The starting design is a 90-residue helical minibinder that lays its second helix against the target, a tail assembly chaperone protein. All structures and binding effects here are computed predictions, not measurements.

Target: MKDTVVINGKDVEVEVTAYTMLIYEDTFKGHSFLRDADRVLVKNLNDVKFGSAVKLLWAAAKTADDTISNFKTWSRDVSIKDAISATDTIIELIVDSLKGDSPKVTATAT

Starting binder: SRRRVEELKRFIRREMPRIVREARTTAEFVGSVLELRLELVKIVRRLRFSREEIEAVIEELLRSSSEAVEFVRSGGVELEGGLELLSIKQ

The two are predicted to dock like this:
């Protein structure tokens, strides 16, 4: 599942597959990809938590483009604001990767 | 304000059982719960819910998720790959 996010004013390709989970958990020992995604979504609803947002973004960007640098180098130039703004897109890609063609959950209230 | 919180609670109570009924795999179940949570986050941000309102919605979301997870586990459905990873209220 692929999409594009804007980081530092530039389009960055992002993708979530099983590979994304593998590189995430290999890179960030002791962290679960799905738990970190869920925690970014639920635990940070009222607060800004930066811990996993940049990690999730990097893993998705690395999946889409294997030529990007390692996490420490790549993350130096990523604004906290942009990483947080990209979170919804990354979670949408995770949902799509897990559900495939399953019926969507959508809110009708506005 | 209490009306819009109650509307979201009713939405959660309607959607969670539907997710349980319609999911064919654990991945589909976890994905649908994450999707529901994402939709609620978008609504709460767009409508600028107060901290109290957000806490009420989160509490219902976690309670409903816990009930759904326990139902899936009690039905003998395979749990590998993620059910234990969802944030739930104990």
């Amino acid at each position: 599942m692929k999409d594009t996010v804007v980081i530092n004013g530039k389009d960055v390709e992002v993708e979530v597959t099983a590979y994304t989970m593998l590189i995430y958990e290999d890179t960030f020992k002791g962290h679960s990809f799905l738990r970190d995604a869920d925690r970014v979504l639920v635990k940070n609803l009222n607060d800004v938590k930066f811990g996993s947002a940049v990690k999730l973004l990097w893993a998705a960007a690395k999946t889409a483009d294997d030529t990007i640098s390692n996490f420490k180098t790549w993350s130096r130039d990523v604004s906290i604001k942009d990483a947080i703004s990209a979170t919804d897109t990354i979670i949408e890609l995770i949902v799509d990767s897990l559900k495939g063609d399953s019926p969507k959950v959508t809110a009708t209230a506005t | 304000s209490r009306r819009r919180v109650e509307e979201l609670k009713r939405f959660i109570r309607r959607e969670m059982p539907r997710i349980v009924r319609e999911a064919r795999t654990t991945a589909e179940f976890v994905g649908s719960v994450l999707e529901l949570r994402l939709e609620l986050v978008k609504i709460v941000r767009r409508l600028r819910f107060s901290r109290e309102e957000i806490e009420a919605v989160i509490e219902e979301l976690l309670r409903s998720s816990s009930e759904a997870v326990e139902f899936v586990r009690s039905g003998g459905v395979e749990l590998e790959g993620g059910l234990e990873l969802l944030s739930i209220k104990q």

On binder helix 2, L34 and R37 meet target D38, while L38, K42 and R45 face the target helix bearing D88 and E92. Binder E35 reaches target K99 and the loop beyond it, where helix 1 also rests. Each swap is made in the binder and judged against the parent, meaning the best design so far.

## Design 1: L34->K and L38->H

Binder L34 rests against target D38, and L38 against D88, I91 and E92. The binder carrying both swaps is predicted to fall far short of the parent. It has no reliable pose, so there are no new contacts to read. Losing two hydrophobic side chains may be the problem, but their effects can't be separated.

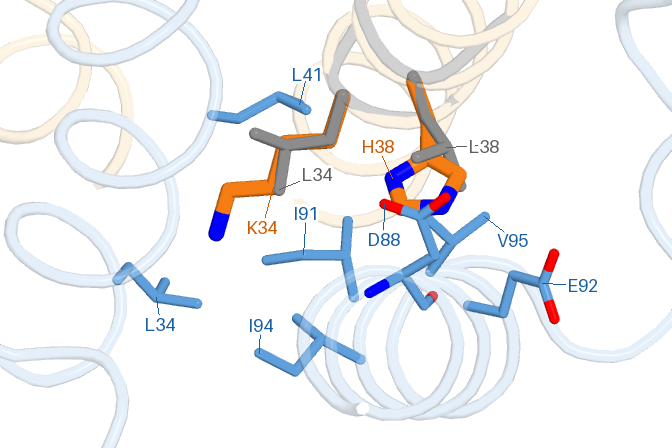
L38->H and L34->K laid onto the parent's pose near target L41, I91 and E92, with old side chains gray, new ones orange and target residues blue. Throughout, dashed lines are the polar contacts of just the one model drawn; the text follows the consensus of the predictions, so the two can differ.

## Design 2: L38->Y

This time only the leucine facing target D88, I91 and E92 changes. The modelled complex seems about as tightly bound, and the parent stays. Tyrosine keeps those contacts, reaches target L41 and hydrogen bonds to E92, while binder K42 loses its salt bridge to E92. Gains and losses may cancel.

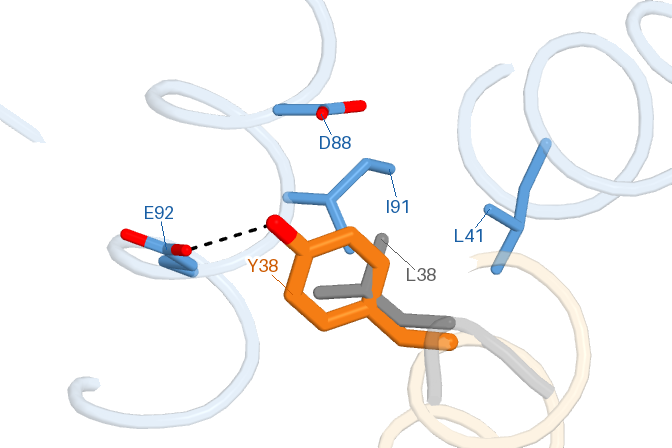
L38->Y among target L41, D88, I91 and E92.

## Design 3: I58->K

On helix 3, I58 leans on target L45. The swap is predicted to enhance affinity, so this design becomes the parent. K58 touches both V42 and L45 of the target, probably because lysine's long hydrocarbon stem can span them while its charge stays exposed. Binder L62 also meets target V42, and binder I88 meets target L34.

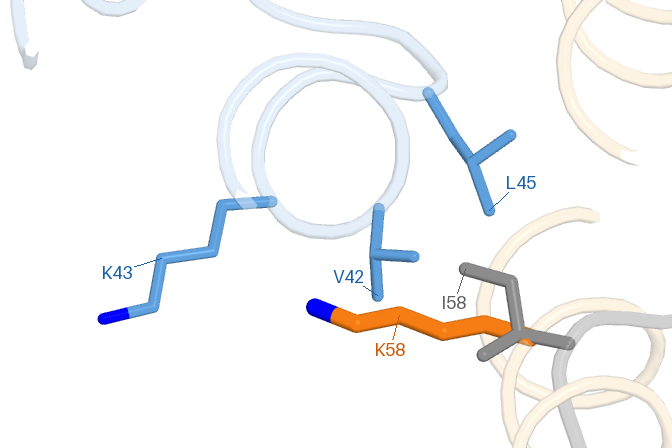
I58->K beside target V42, K43 and L45.

## Design 4: E7->Q and A27->W

E7 on helix 1 grazes target T110, and A27 on helix 2 sits against target L98. Following these swaps, predicted binding is weaker. Q7 has no lasting contact, and W27 still touches only L98. The ring may add bulk without a useful fit, though the contacts don't single out either swap.

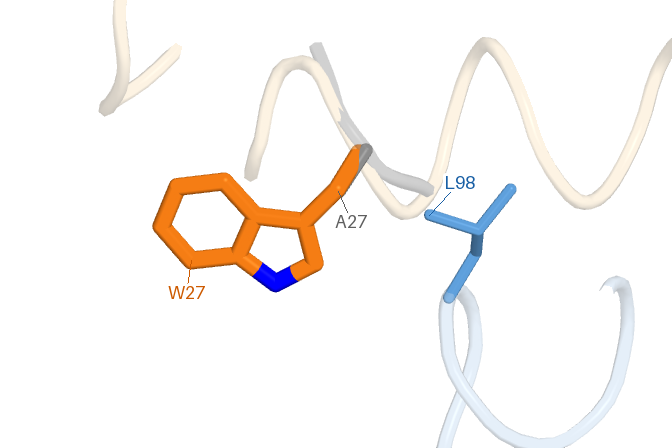
A27->W next to target L98.

## Design 5: A56->L and Q90->D

A56 on helix 3 has no regular target partner, and the terminal Q90 only brushes target R39. This variant is expected to bind about as well as the parent and isn't kept. Neither new residue holds on to the target, which fits changes at the margins of the interface.

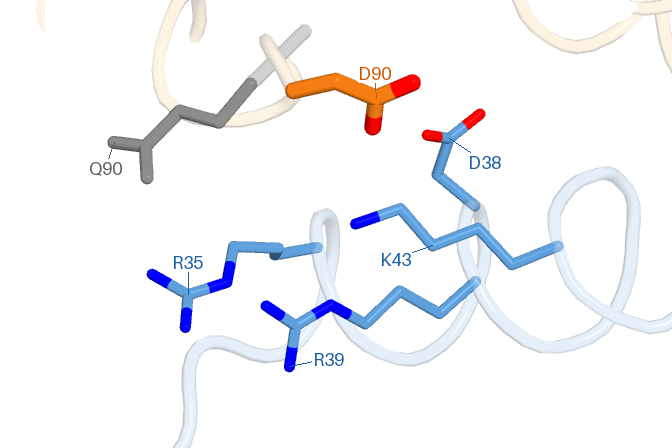
Q90->D near target R35, D38, R39 and K43.

## Design 6: L8->H

L8 on helix 1 makes glancing contact with target A109. The histidine version roughly matches the parent in predicted binding, so leucine stays. H8 is out of steady contact, and binder K58 slips off target V42, suggesting that neither interaction matters much by itself.

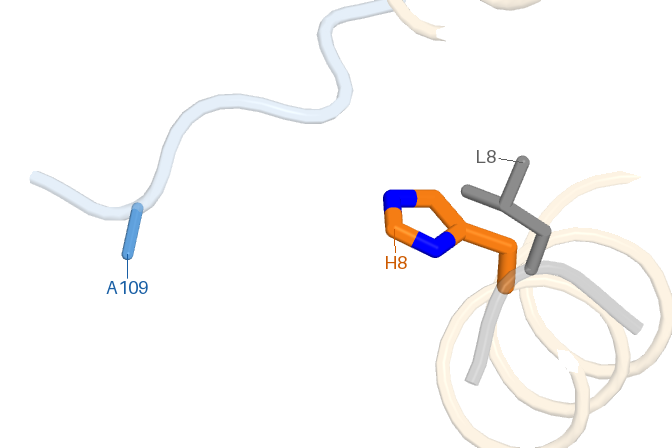
L8->H near target A109.

## Design 7: L38->A

In this parent, L38 nestles among target L41, D88, I91 and E92. With alanine, the computed complex seems more loosely bound. Only the L41 contact survives. A methyl group is probably too short to cover I91 and the carbon stems of the acids around it.

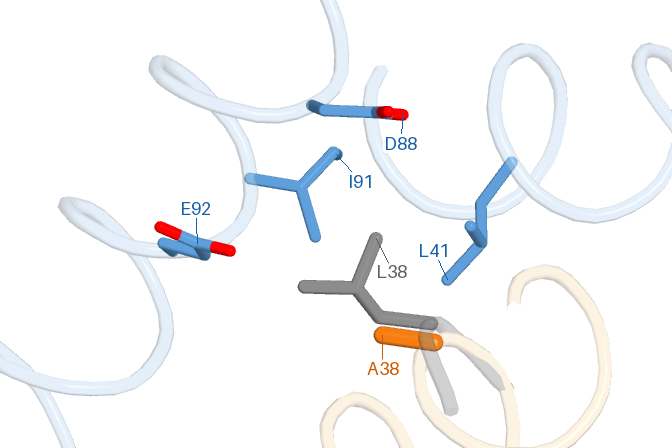
L38->A facing target L41, D88, I91 and E92.

## Design 8: E15->K and L38->Y

E15 on helix 1 skims target V105, while L38 occupies the patch around target I91. Together, the swaps are predicted to reduce affinity sharply. Y38 makes the same contacts as in design 2, but K15 finds no partner. Binder F11, I19 and E28 lose target A107, V105 and S102, respectively. Tyrosine alone is tolerated in the earlier parent, so suspicion falls on K15 unsettling the grip on this loop.

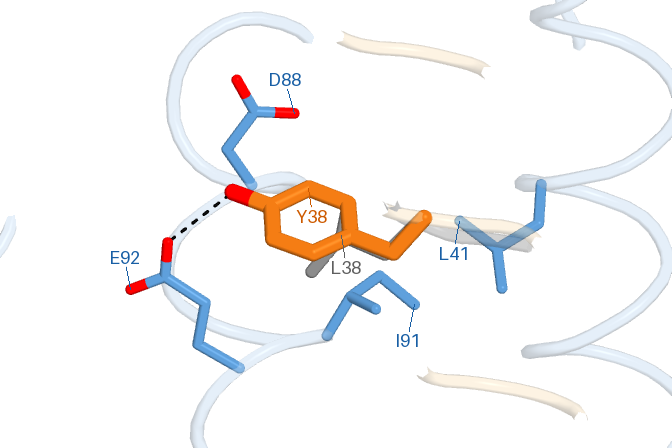
The L38->Y swap with target L41, D88, I91 and E92.

## Design 9: K42->N

K42 on helix 2 forms a salt bridge with target E92. After the swap, the binder is expected to hold on far more weakly. The short, neutral asparagine only grazes target D88, and a new hydrogen bond from binder E39 to the target A107 backbone doesn't compensate. Design 2 loses the same bridge harmlessly, but there tyrosine bonds to E92, so the likely problem is leaving E92 without a polar partner.

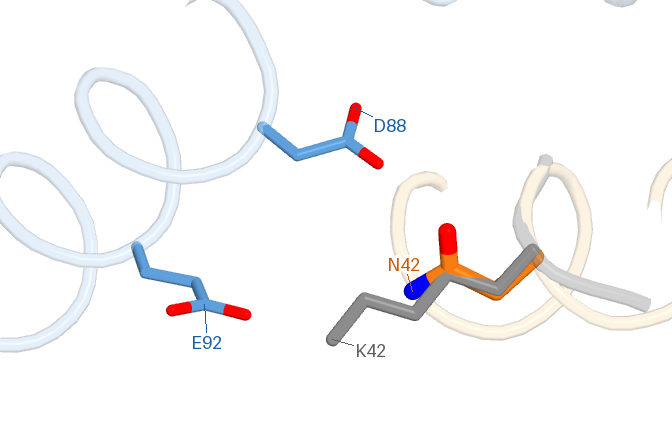
K42->N beside target D88 and E92.

## Design 10: L34->V and E35->R

Binder L34 touches target D38. E35 lies against target V95, K104 and V105, pairs with K99 and hydrogen bonds to the V105 backbone. This variant is predicted to be a much weaker binder, and its pose is too uncertain to interpret. Arginine plausibly repels the target lysines and forfeits the backbone bond, although valine, a poorer helix former than leucine, may contribute.

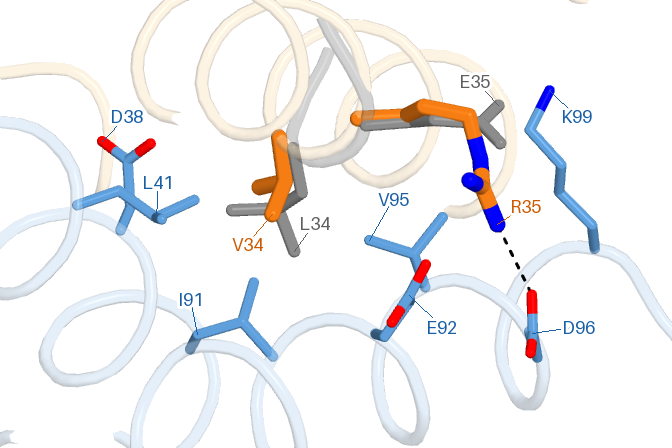
E35->R and L34->V with target residues including D38, V95 and K99.

## Design 11: R37->Q

R37 on helix 2 makes a salt bridge to target D38 and lies against V42. The glutamine version outperforms the parent in predicted binding and takes its place, with K58 carried along. Q37 hydrogen bonds to D38 and no longer touches V42. The contacts don't explain the gain, though a neutral amide may cost less to pull out of water.

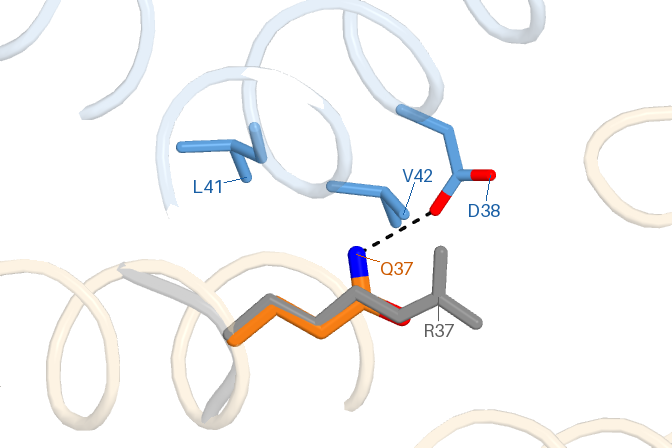
R37->Q among target D38, L41 and V42.

## Design 12: G31->Y and L38->K

G31 on helix 2 lies just within reach of target V95, L98 and K99, and L38 covers the target's I91 patch. With both swaps, the modelled complex seems far more loosely bound, and no dependable pose emerges. A ring in a tight gap or a charge against hydrophobic residues could each be responsible.

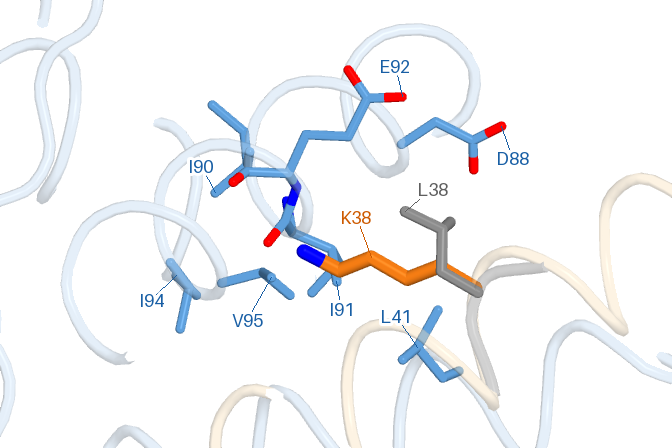
L38->K laid onto the parent's pose near target L41, D88, I91 and E92.

## Design 13: E15->D and L61->K

E15 lightly touches target V105, as L61 on helix 3 does target L45. The pair is predicted to cut affinity substantially. D15 brushes target T106, and K61 has no stable contact. Despite some gains elsewhere, binder K58, L62 and L85 lose target L45, V42 and L34, respectively. That suggests helix 3 sits less well, but neither swap is tested alone.

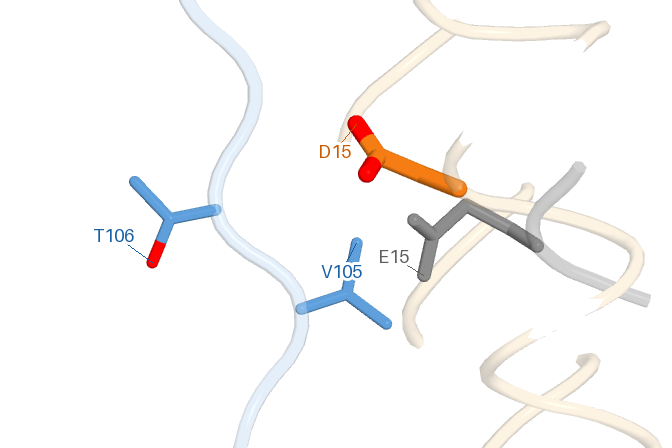
E15->D near target V105 and T106.

## Design 14: L36->I

L36 on helix 2 presses against target V105. Following the swap, computed binding is about as strong as before, and the parent stays. I36 still meets V105, while binder F11 takes over from I19 against that valine. A similarly sized hydrophobic side chain apparently does the same job.

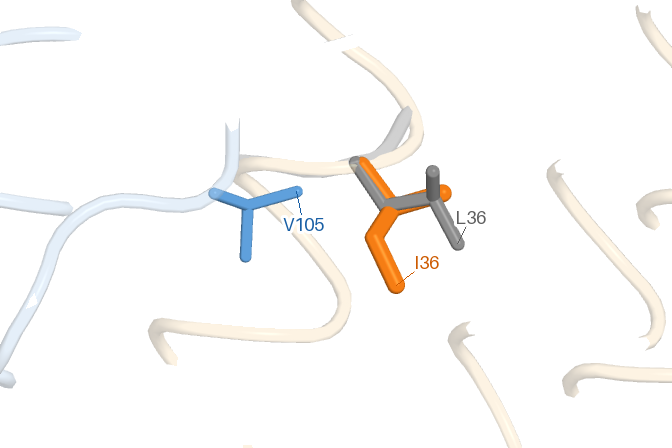
L36->I against target V105.

## Design 15: L38->W

Tryptophan replaces the leucine touching target L41, D88, I91 and E92. The variant is predicted to be about as effective as the parent and isn't carried forward. Like tyrosine, W38 keeps the contacts and hydrogen bonds to E92 as binder K42 loses its bridge. The site seems to accept a large ring without rewarding it.

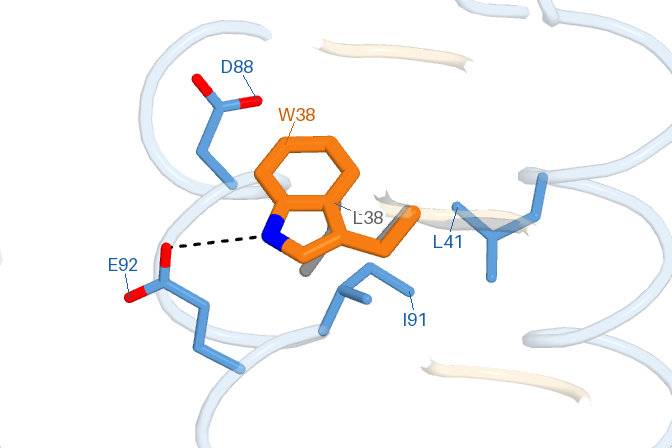
L38->W among target L41, D88, I91 and E92.

## Design 16: E15->K and L36->M

Both old residues face target V105, E15 loosely and L36 closely. The binder with these swaps is predicted to underperform the parent. Neither replacement keeps a steady contact, and binder F11 and I19 let go of the target loop from V105 to A107. The resemblance to design 8 again suggests K15, though flexible methionine may share the blame.

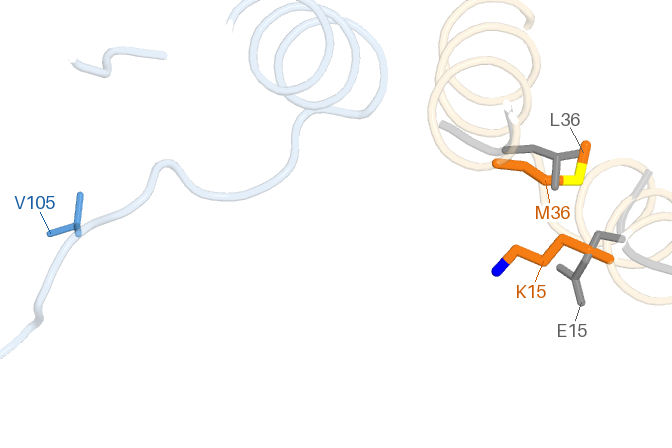
L36->M and E15->K around target V105.

## Design 17: I54->A and S65->K

On helix 3, I54 contacts target L45 and N46, while S65 has no consistent partner. With these swaps, the predicted complex seems more tightly bound, and both join Q37 and K58 in the new parent. A54 keeps only N46. K65 forms a salt bridge with target D38 as binder K89 gives one up. Supplying that charge from a helix may cost less flexibility than supplying it from the tail. The smaller A54 may also allow closer seating, so the credit can't be assigned.

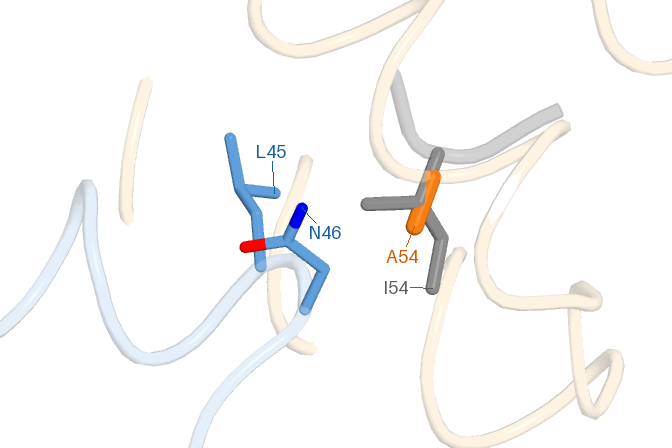
I54->A beside target L45 and N46.

## Design 18: G31->I

G31, which only skirts target V95, L98 and K99, now changes alone. The swap is predicted to reduce affinity greatly. I31 does contact L98 and K99, but binder I19, A27 and E28 lose target V105, L98 and S102, respectively. The side chain probably acts as a wedge, which would also fit the tyrosine in design 12.

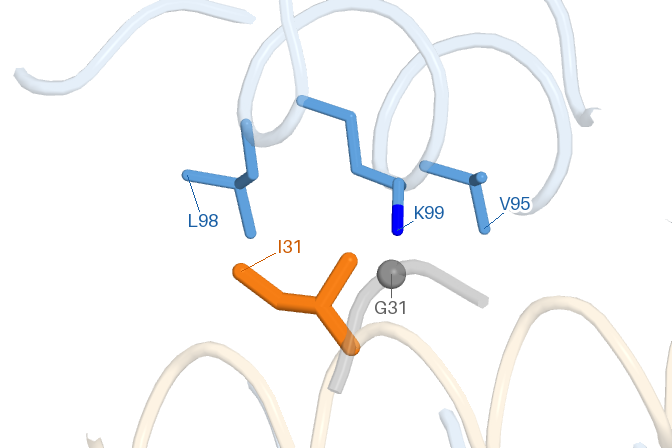
G31->I facing target V95, L98 and K99.

## Design 19: S32->I and K58->S

Binder S32 hydrogen bonds to target K99. K58 lies across target V42 and L45, near the like-charged K43. After both swaps, binding is expected to be weaker. I32 still touches K99 but cannot make the hydrogen bond, and S58 reaches only L45. Binder I19 and A27 lose their contacts as in design 18, hinting at similar crowding, but either swap could matter.

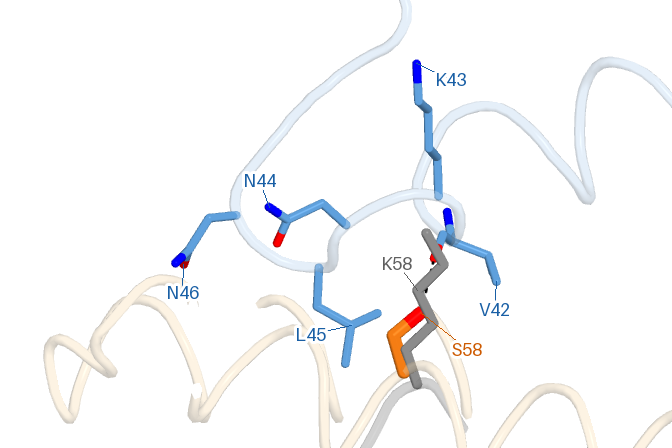
K58->S near target V42, K43 and L45.

## What the predictions favor

The best overall is design 17, which carries R37->Q, I54->A, I58->K and S65->K and is predicted to bind far better than the start.

Final binder: SRRRVEELKRFIRREMPRIVREARTTAEFVGSVLELQLELVKIVRRLRFSREEAEAVKEELLRSKSEAVEFVRSGGVELEGGLELLSIKQ

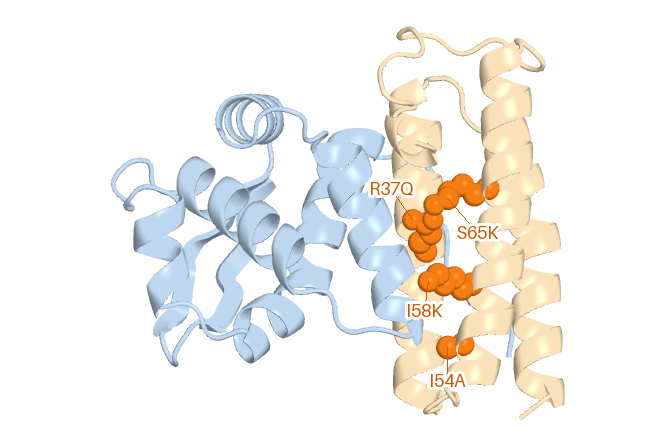
The whole final complex, with the target pale blue, the binder pale orange and side chains that differ from the start as orange spheres.

Binder helix 2 carries the center of the interface. At position 38, the predictions favor a substantial hydrophobic side chain over target L41 and I91: leucine suffices, tyrosine and tryptophan add no net benefit, and alanine falls short. They favor K42 as a partner for target E92, glutamine over arginine at 37, and glycine at 31. Binder E35 and S32, both bonded to target K99, look worth keeping, though that evidence comes from paired swaps.

On helix 3, the predictions favor lysine at 58 across target V42 and L45, along with the combination of a small residue at 54 and a lysine at 65 that reaches target D38. On the other flank, the target loop around V105 appears to want hydrophobic cover from binder F11, I19 and a leucine or isoleucine at 36.

The clearest things to avoid are bulk at binder position 31, a tiny side chain at 38 and an unpartnered target E92. Paired swaps also argue for caution about changing binder E15, reversing the charge at 35, or putting histidine or lysine at 38.